# Substitutions in a nanobody designed against a putative pterin-4-alpha-carbinolamine dehydratase

The target was a putative pterin-4-alpha-carbinolamine dehydratase from Halobacteria.

Target sequence: MSDRLTDDEIQAQLPAAWDRDGDEIVRTFEFESYLEGVGFASAAGGLAEEAFHHPEMTIGWREVEVRLTTHDAGGITQKDIDLAERFDELAE

Starting nanobody, numbered sequentially along the chain: QVQLQESGGGLVQAGGSLRLSCAASGSDVSNKMMGWYRQAPGKQREFVAISILGVTVYAGSVKGRFTISRDNAKNTVYLQMNSLEPEDTAVYYCNVLRRGQYYWGQGTQVTVSA

The predicted pose of the binder on its target:
Amino acid sequence: MSDRLTDDEIQAQLPAAWDRDGDEIVRTFEFESYLEGVGFASAAGGLAEEAFHHPEMTIGWREVEVRLTTHDAGGITQKDIDLAERFDELAE
Amino acid sequence: QVQLQESGGGLVQAGGSLRLSCAASGSDVSNKMMGWYRQAPGKQREFVAISILGVTVYAGSVKGRFTISRDNAKNTVYLQMNSLEPEDTAVYYCNVLRRGQYYWGQGTQVTVSA
């Protein structure tokens, strides 16, 4: 059973580059060009599909904002944290 | 510390081909975003191509003529440039995104004569 994380659990596990915004976690990735952001979003989408857990992504000028939450749980779960870490590895 | 070394540039006649290489050392880059940029004299550096986890993206001006590829066993990314035109003349740089920062090679000169 995938349960919503408590505030303390989120604070302890939230990756350093991510912020909490209510029931979502968010990171903006920055790039040298617009098309690198498009490529990053496509690769991140592939990872999301493998995990069957999907972020909202906004592709802006030289940046991609990624937001994660677990709608069925009404908040942030371990699935959100785990997928955020996988996205971080692309920029690691 | 990742380091990048480009090679394969040179002088070629219009319509010709070149293959650039970018060898990475100091870190495995097989699952990282790697790309090619170019800079002609007096112009801003411009995007050419990227590769990340099997996804490739090209600038419109080179699509269909250039192909980015990888050999992960050699920790190397390539740029195959076909049907070269004088406007492709530039210093070509590879880069890699690591820890939120871009690392660049020193560049390799490509000169396409009419």
């Amino acid at each position: 059973m995938s349960d919503r994380l408590t505030d303390d659990e989120i604070q302890a596990q939230l990756p350093a580059a991510w912020d909490r915004d209510g029931d979502e976690i968010v990171r903006t990735f920055e790039f040298e060009s617009y098309l690198e952001g498009v490529g990053f979003a496509s690769a991140a989408g592939g990872l999301a599909e493998e995990a069957f857990h999907h972020p909202e992504m906004t592709i802006g000028w030289r940046e991609v904002e990624v937001r994660l939450t677990t709608h069925d749980a009404g908040g942030i779960t371990q699935k959100d944290i785990d997928l955020a870490e996988r996205f971080d590895e692309l920029a690691e | 510390q990742v380091q990048l070394q480009e090679s394969g540039g040179g002088l070629v006649q219009a319509g010709g081909s070149l293959r650039l290489s970018c060898a990475a050392s100091g870190s495995d880059v097989s699952n990282k975003m790697m790309g090619w940029y170019r800079q002609a004299p007096g112009k801003q550096r411009e995007f050419v191509a990227i590769s990340i986890l099997g996804v490739t993206v090209y600038a419109g001006s080179v699509k269909g003529r250039f192909t980015i590829s990888r050999d992960n066993a050699k920790n190397t990314v390539y740029l195959q440039m076909n049907s070269l035109e004088p406007e492709d003349t530039a210093v070509y740089y590879c880069n890699v995104l690591r820890r939120g920062q871009y690392y660049w090679g020193q560049g390799t000169q490509v000169t396409v004569s009419a």

All structures and binding outcomes described here were computed, and none was measured.

## Glutamine in place of Tyr102

The binder's Tyr102, in CDR3, lay against the target's Phe31, Glu32 and Glu36, hydrogen bonding to Glu36 and the backbone of Glu32. With glutamine there, predicted affinity fell sharply, and the starting design remained the running best. The variant could not be placed reliably on the target. Glutamine can form hydrogen bonds, but it probably lacked the reach and flat surface of tyrosine.

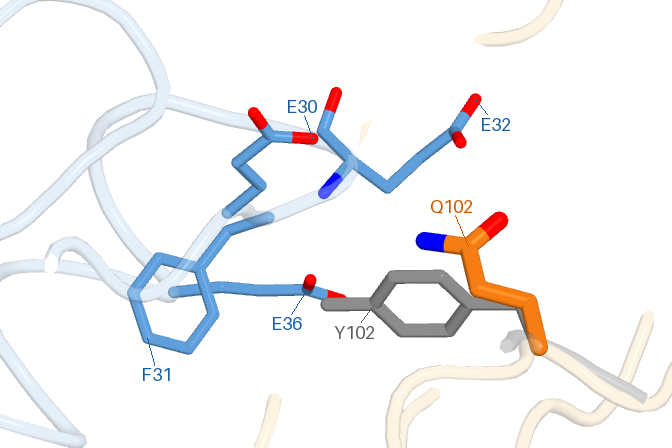
Glutamine in place of Tyr102, laid onto the earlier pose, with the old side chain gray, the new one orange and the target's Phe31, Glu32 and Glu36 blue. Dashes in these pictures mark polar contacts in a single prediction; the discussion ignores those that don't recur across predictions.

## Isoleucine in place of Leu53

In CDR2, the binder's Leu53 rested on a hydrophobic helical patch formed by the target's Ala43, Leu47 and Leu90. Isoleucine was predicted to be very harmful and was dropped. No dependable binding arrangement emerged. These two residues are isomers, but isoleucine branches closer to the backbone, which may have crowded the loop.

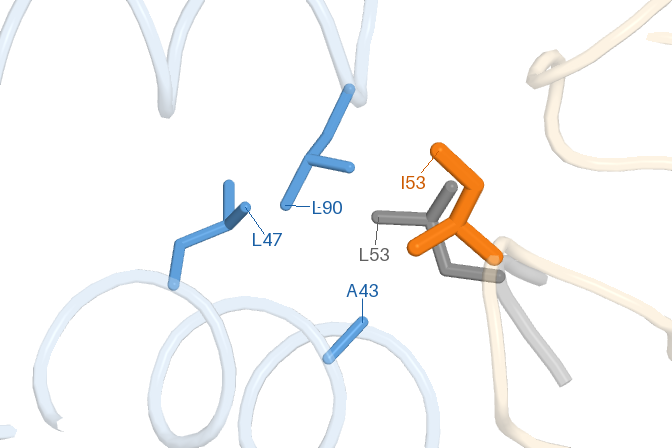
Isoleucine in place of Leu53, with the target's Ala43, Leu47 and Leu90.

## Alanine in place of Leu97

Leu97 of the binder's CDR3 touched the target's Phe31 and Ala91. The alanine variant came out far behind in the prediction, so leucine stayed. Its position on the target was uncertain. A lone methyl group probably left unfilled the space that leucine had occupied between these nonpolar residues.

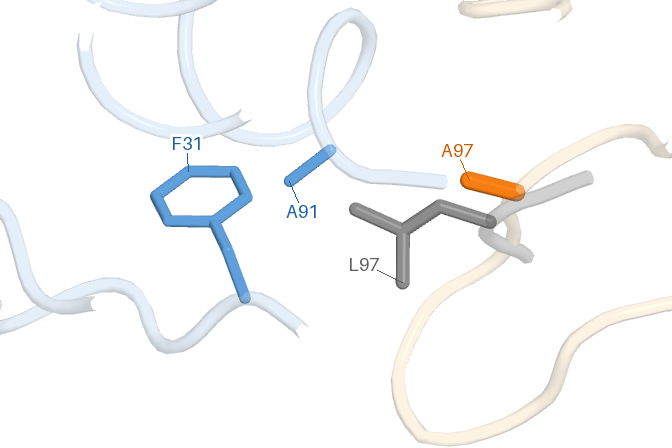
Alanine in place of Leu97, with the target's Phe31 and Ala91.

## Lysine in place of Leu53

This variant put a long, charged side chain where the binder's leucine met the target's Ala43, Leu47 and Leu90. Predicted affinity hardly moved, and the running best was unchanged. Lys53 retained only the Leu90 contact, and the binder's Arg99 and Gly100 lost their backbone hydrogen bonds to the target's Ala91. The contacts do not explain why these losses cost so little, though lysine's flexible carbon chain may have partly stood in for leucine.

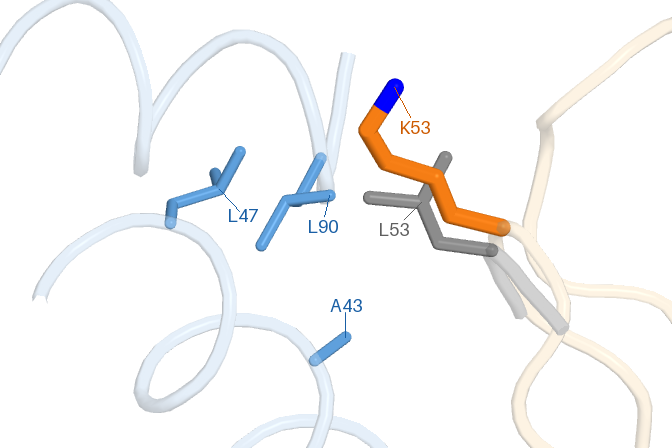
Lysine in place of Leu53, with the target's Ala43, Leu47 and Leu90.

## Isoleucine in place of Arg99

The binder's Arg99, in CDR3, made a backbone-to-backbone hydrogen bond with the target's Ala91. Isoleucine made the modelled interaction much weaker and was not kept. The complex could not be modelled with confidence. A backbone bond alone does not explain a side-chain preference, but isoleucine may have altered the loop's shape or removed a useful positive charge near the target's acidic end.

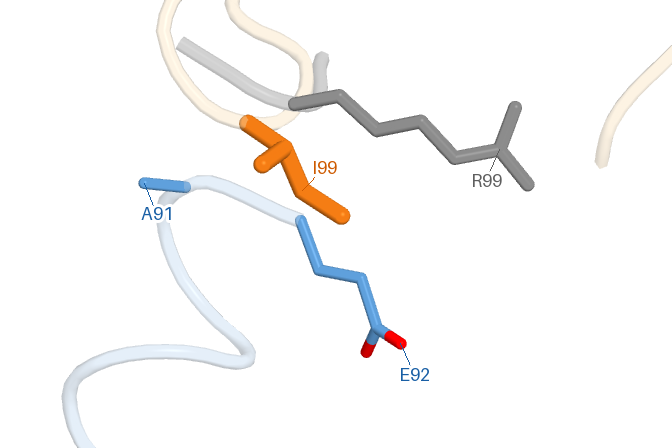
Isoleucine in place of Arg99, laid onto the earlier pose, with the target's Ala91 and Glu92.

## Methionine in place of Leu53

Here the binder's leucine on the target's Ala43, Leu47 and Leu90 gave way to an unbranched hydrophobic residue. The substitution was predicted to be harmless but offered no gain, so Leu53 remained. Met53 touched only Leu90. Like lysine, it was probably flexible enough to adapt, which suggested that contact with the whole patch was not essential.

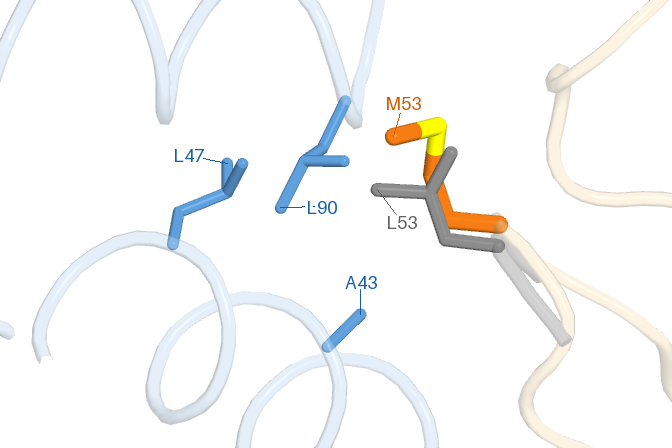
Methionine in place of Leu53, with the target's Ala43, Leu47 and Leu90.

## Phenylalanine in place of Tyr102

Phenylalanine removed only the hydroxyl from the binder's Tyr102, which touched the target's Phe31 and hydrogen bonded to Glu32 and Glu36. Predicted affinity fell steeply, and tyrosine was retained. No reliable placement was found. Taken with the glutamine result, this suggested that the site needed both the ring and the polar group at its tip.

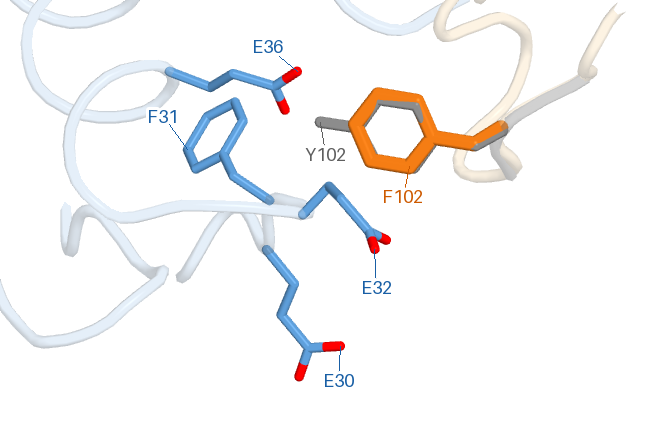
Phenylalanine in place of Tyr102, laid onto the earlier pose, with the target's Phe31, Glu32 and Glu36.

## Asparagine in place of Gly100

Having no side chain, Gly100 of the binder's CDR3 met the target through a backbone hydrogen bond to Ala91. With asparagine, the modelled interaction got much stronger, and this variant became the running best. Asn100 preserved the backbone bond and added a hydrogen bond to Arg27, on a strand of the target. That extra link was the likely source of the gain. Asparagine also tolerates many of the backbone angles that glycine adopts in turns.

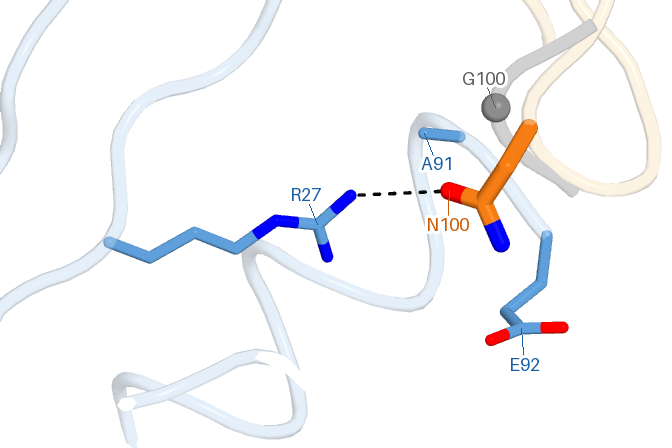
Asparagine in place of Gly100, with the target's Arg27, Ala91 and Glu92.

## Tyrosine in place of Leu53

In the Asn100 design, the binder's Leu53 contacted the target's Leu47 and Leu90. Tyrosine came out far behind in the prediction and was discarded. It touched the same two leucines, but other contacts shifted. The binder's Ile52 left the target's Leu90 for Gly39 and Phe40, its Tyr37 stopped leaning on Glu36, and its Arg98 gained a hydrogen bond to the Glu92 backbone. The rigid ring may have pushed the binder into a poorer fit.

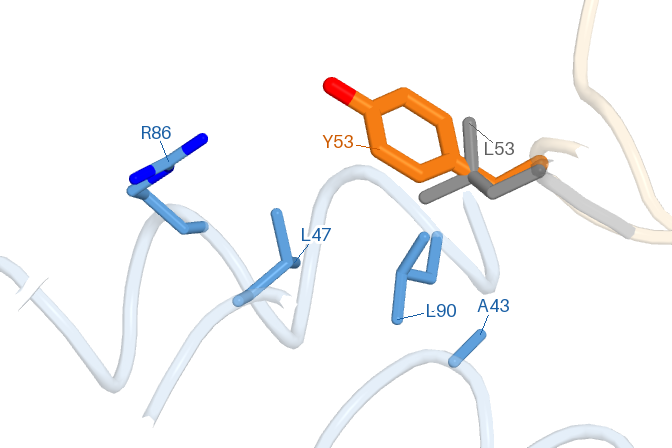
Tyrosine in place of Leu53, with the target's Ala43, Leu47, Arg86 and Leu90.

## Aspartate in place of Ala59

The binder's Ala59, at the far end of CDR2, only grazed the target's Leu35. Aspartate was predicted to be helpful, and it joined Asn100 in the running best. Asp59 made the same marginal contact, so the contacts do not account for the improvement.

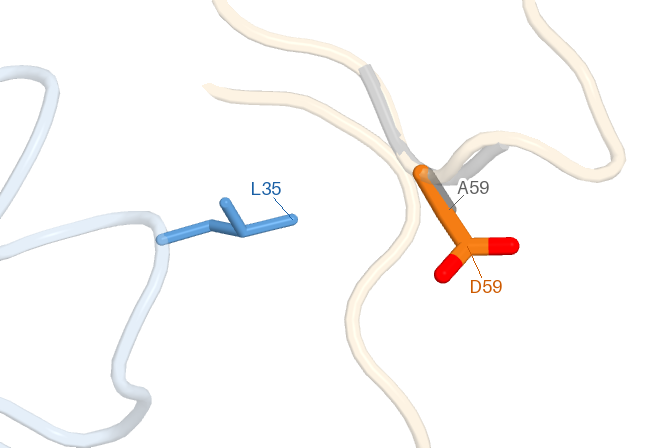
Aspartate in place of Ala59, with the target's Leu35.

## Tyrosine in place of Leu53, with Asp59 present

The binder's Leu53 still lay on the target's Leu47 and Leu90 when tyrosine was tried in this background. Predicted affinity fell a long way, leaving the running best as it was. Tyr53 reached both leucines, while the binder's Ile52 again picked up the target's Gly39 and Phe40, and its Arg98 bonded to the Glu92 backbone. These added contacts probably reflected an awkward adjustment around the ring.

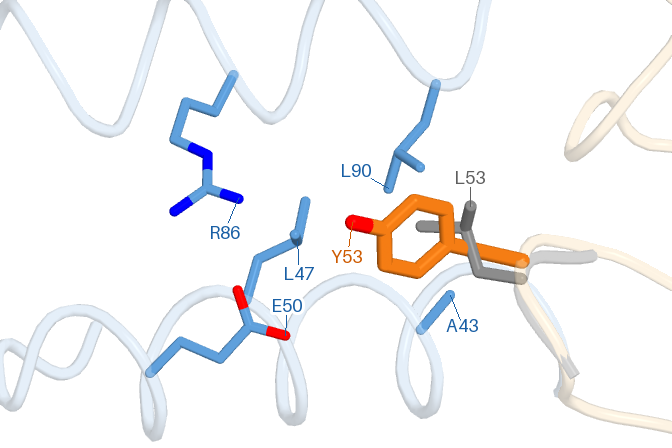
Tyrosine in place of Leu53 in the Asp59 design, with the target's Ala43, Leu47, Glu50, Arg86 and Leu90.

## Phenylalanine in place of Tyr102, with Asn100 and Asp59 present

The binder's Tyr102 had kept its contact with the target's Phe31 and its hydrogen bonds to Glu32 and Glu36. Phenylalanine was predicted to be very harmful here too and was not adopted. Once more the variant had no trustworthy placement. The two accepted substitutions apparently could not compensate for the missing hydroxyl.

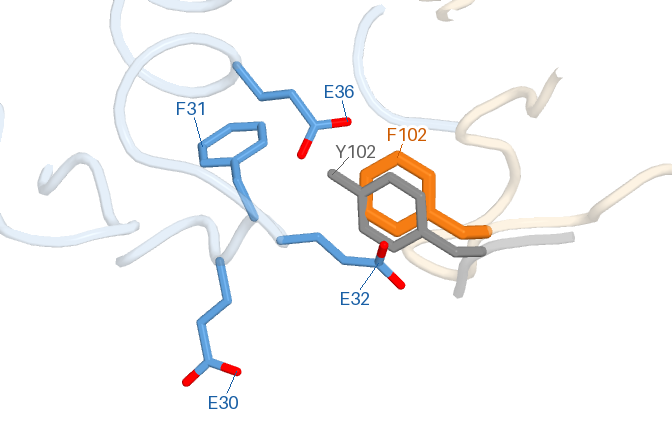
Phenylalanine in place of Tyr102 in the Asn100 and Asp59 design, with the target's Phe31, Glu32 and Glu36.

## Tyrosine in place of Arg98

In the running best, Arg98 of the binder's CDR3 only brushed the target's Ala91 and Glu92. The tyrosine variant came out level in the prediction, and arginine stayed. Tyr98 was equally peripheral, although the binder's Arg99 gained a contact with Glu92. The side chain at position 98 probably contributed little in either form.

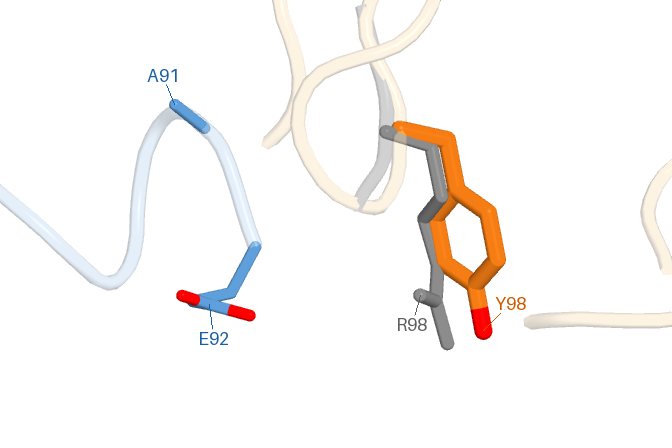
Tyrosine in place of Arg98, with the target's Ala91 and Glu92.

## Phenylalanine in place of Ile52

The binder's Ile52, in CDR2, sat against the target's Ala43 and Leu90. The modelled interaction got far weaker with phenylalanine, so it was set aside. Phe52 kept both contacts and added the target's Phe40. However, the binder's Leu53 lost Leu47 and Leu90, and its Lys32 lost a hydrogen bond to the backbone of the target's Glu89. The larger ring seems to have made room for itself at the expense of other residues.

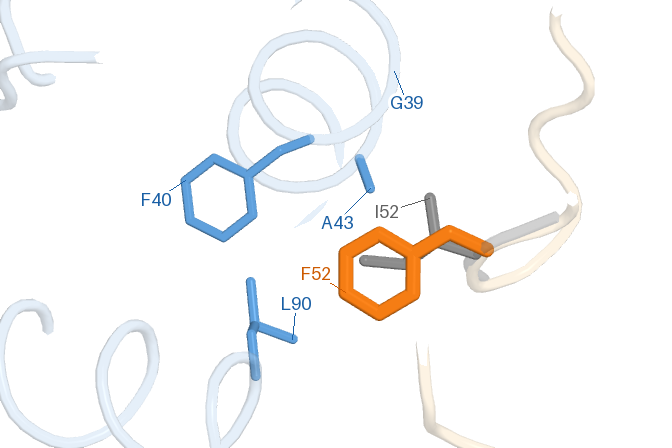
Phenylalanine in place of Ile52, with the target's Gly39, Phe40, Ala43 and Leu90.

## Phenylalanine in place of Leu97

This variant enlarged the binder's side chain against the target's Phe31 and Ala91. Predicted affinity rose, and Phe97 was carried forward with Asn100 and Asp59. It touched the same two residues, while the binder's Met33 lost contact with the target's Phe40, and its Tyr37 and Trp104 with Glu32. Together with the alanine result, this suggested a site that rewarded hydrophobic bulk, perhaps helped by ring-to-ring contact with Phe31.

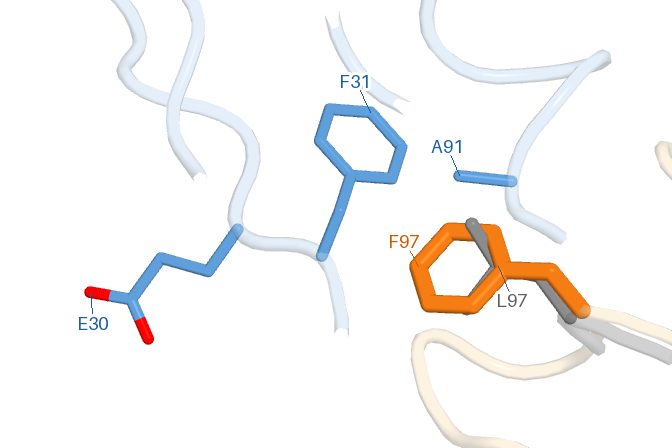
Phenylalanine in place of Leu97, with the target's Phe31 and Ala91.

## Tyrosine in place of Leu53, with Phe97 present

In the Phe97 design, the binder's Leu53 covered the target's Ala43, Leu47 and Leu90. With tyrosine, predicted affinity fell heavily, and leucine was kept. Tyr53 missed Ala43, the binder's Phe97 lost the target's Phe31, and its Arg99 lost a backbone hydrogen bond to Glu92. The binder's Met33, Tyr37 and Ile52 gained contacts with Phe40, Glu32 and Gly39, respectively. As before, the ring seemed to disturb the fit beyond its own site.

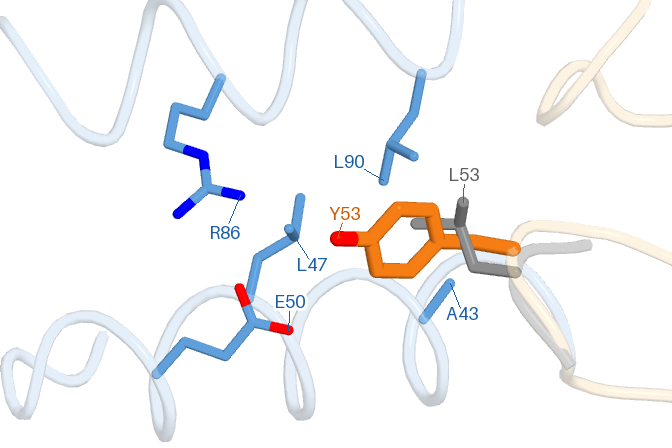
Tyrosine in place of Leu53 in the Phe97 design, with the target's Ala43, Leu47, Glu50, Arg86 and Leu90.

## The final design and what the target favors

The best design overall carried Asp59, Phe97 and Asn100. It came out far ahead of the starting nanobody in the prediction, with a confidently modelled interface.

Final sequence: QVQLQESGGGLVQAGGSLRLSCAASGSDVSNKMMGWYRQAPGKQREFVAISILGVTVYDGSVKGRFTISRDNAKNTVYLQMNSLEPEDTAVYYCNVFRRNQYYWGQGTQVTVSA

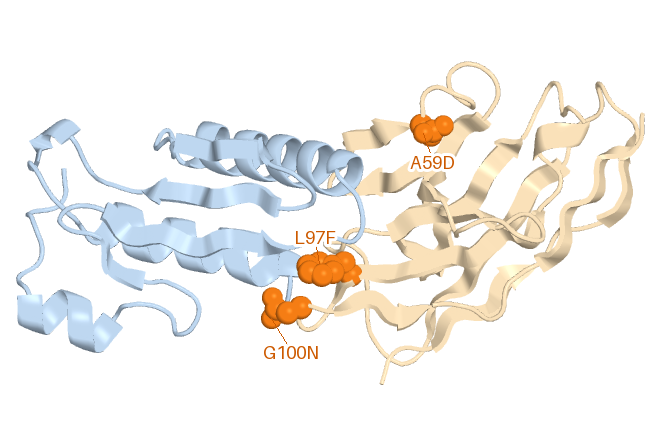
The whole final complex, with the target pale blue, the binder pale orange and the side chains that differ from the start as orange spheres.

In the binder's CDR3, the predictions favor tyrosine at 102, with its ring on the target's Phe31 and its hydrogen bonds to Glu32 and Glu36. They favor a large hydrophobic residue at 97, against Phe31 and Ala91, and asparagine at 100 to reach Arg27. Arginine is preferred over isoleucine at 99, whose backbone pairs with the target's Ala91 and Glu92, while position 98 accepts arginine or tyrosine.

In CDR2, the predictions favor isoleucine at 52 and leucine at 53 on the target's helical patch around Ala43, Leu47 and Leu90, with flexible methionine or lysine tolerated at 53. Aspartate is favored at 59 for reasons that remain unclear. The binder's Lys32, Met33, Tyr37, Phe47, Ile50, Val55 and Val57 also contact the target, but were never varied.

The predictions argue against aromatic rings at 52 or 53, isoleucine at 53 or 99, alanine at 97, and giving up either the ring or the hydroxyl of Tyr102.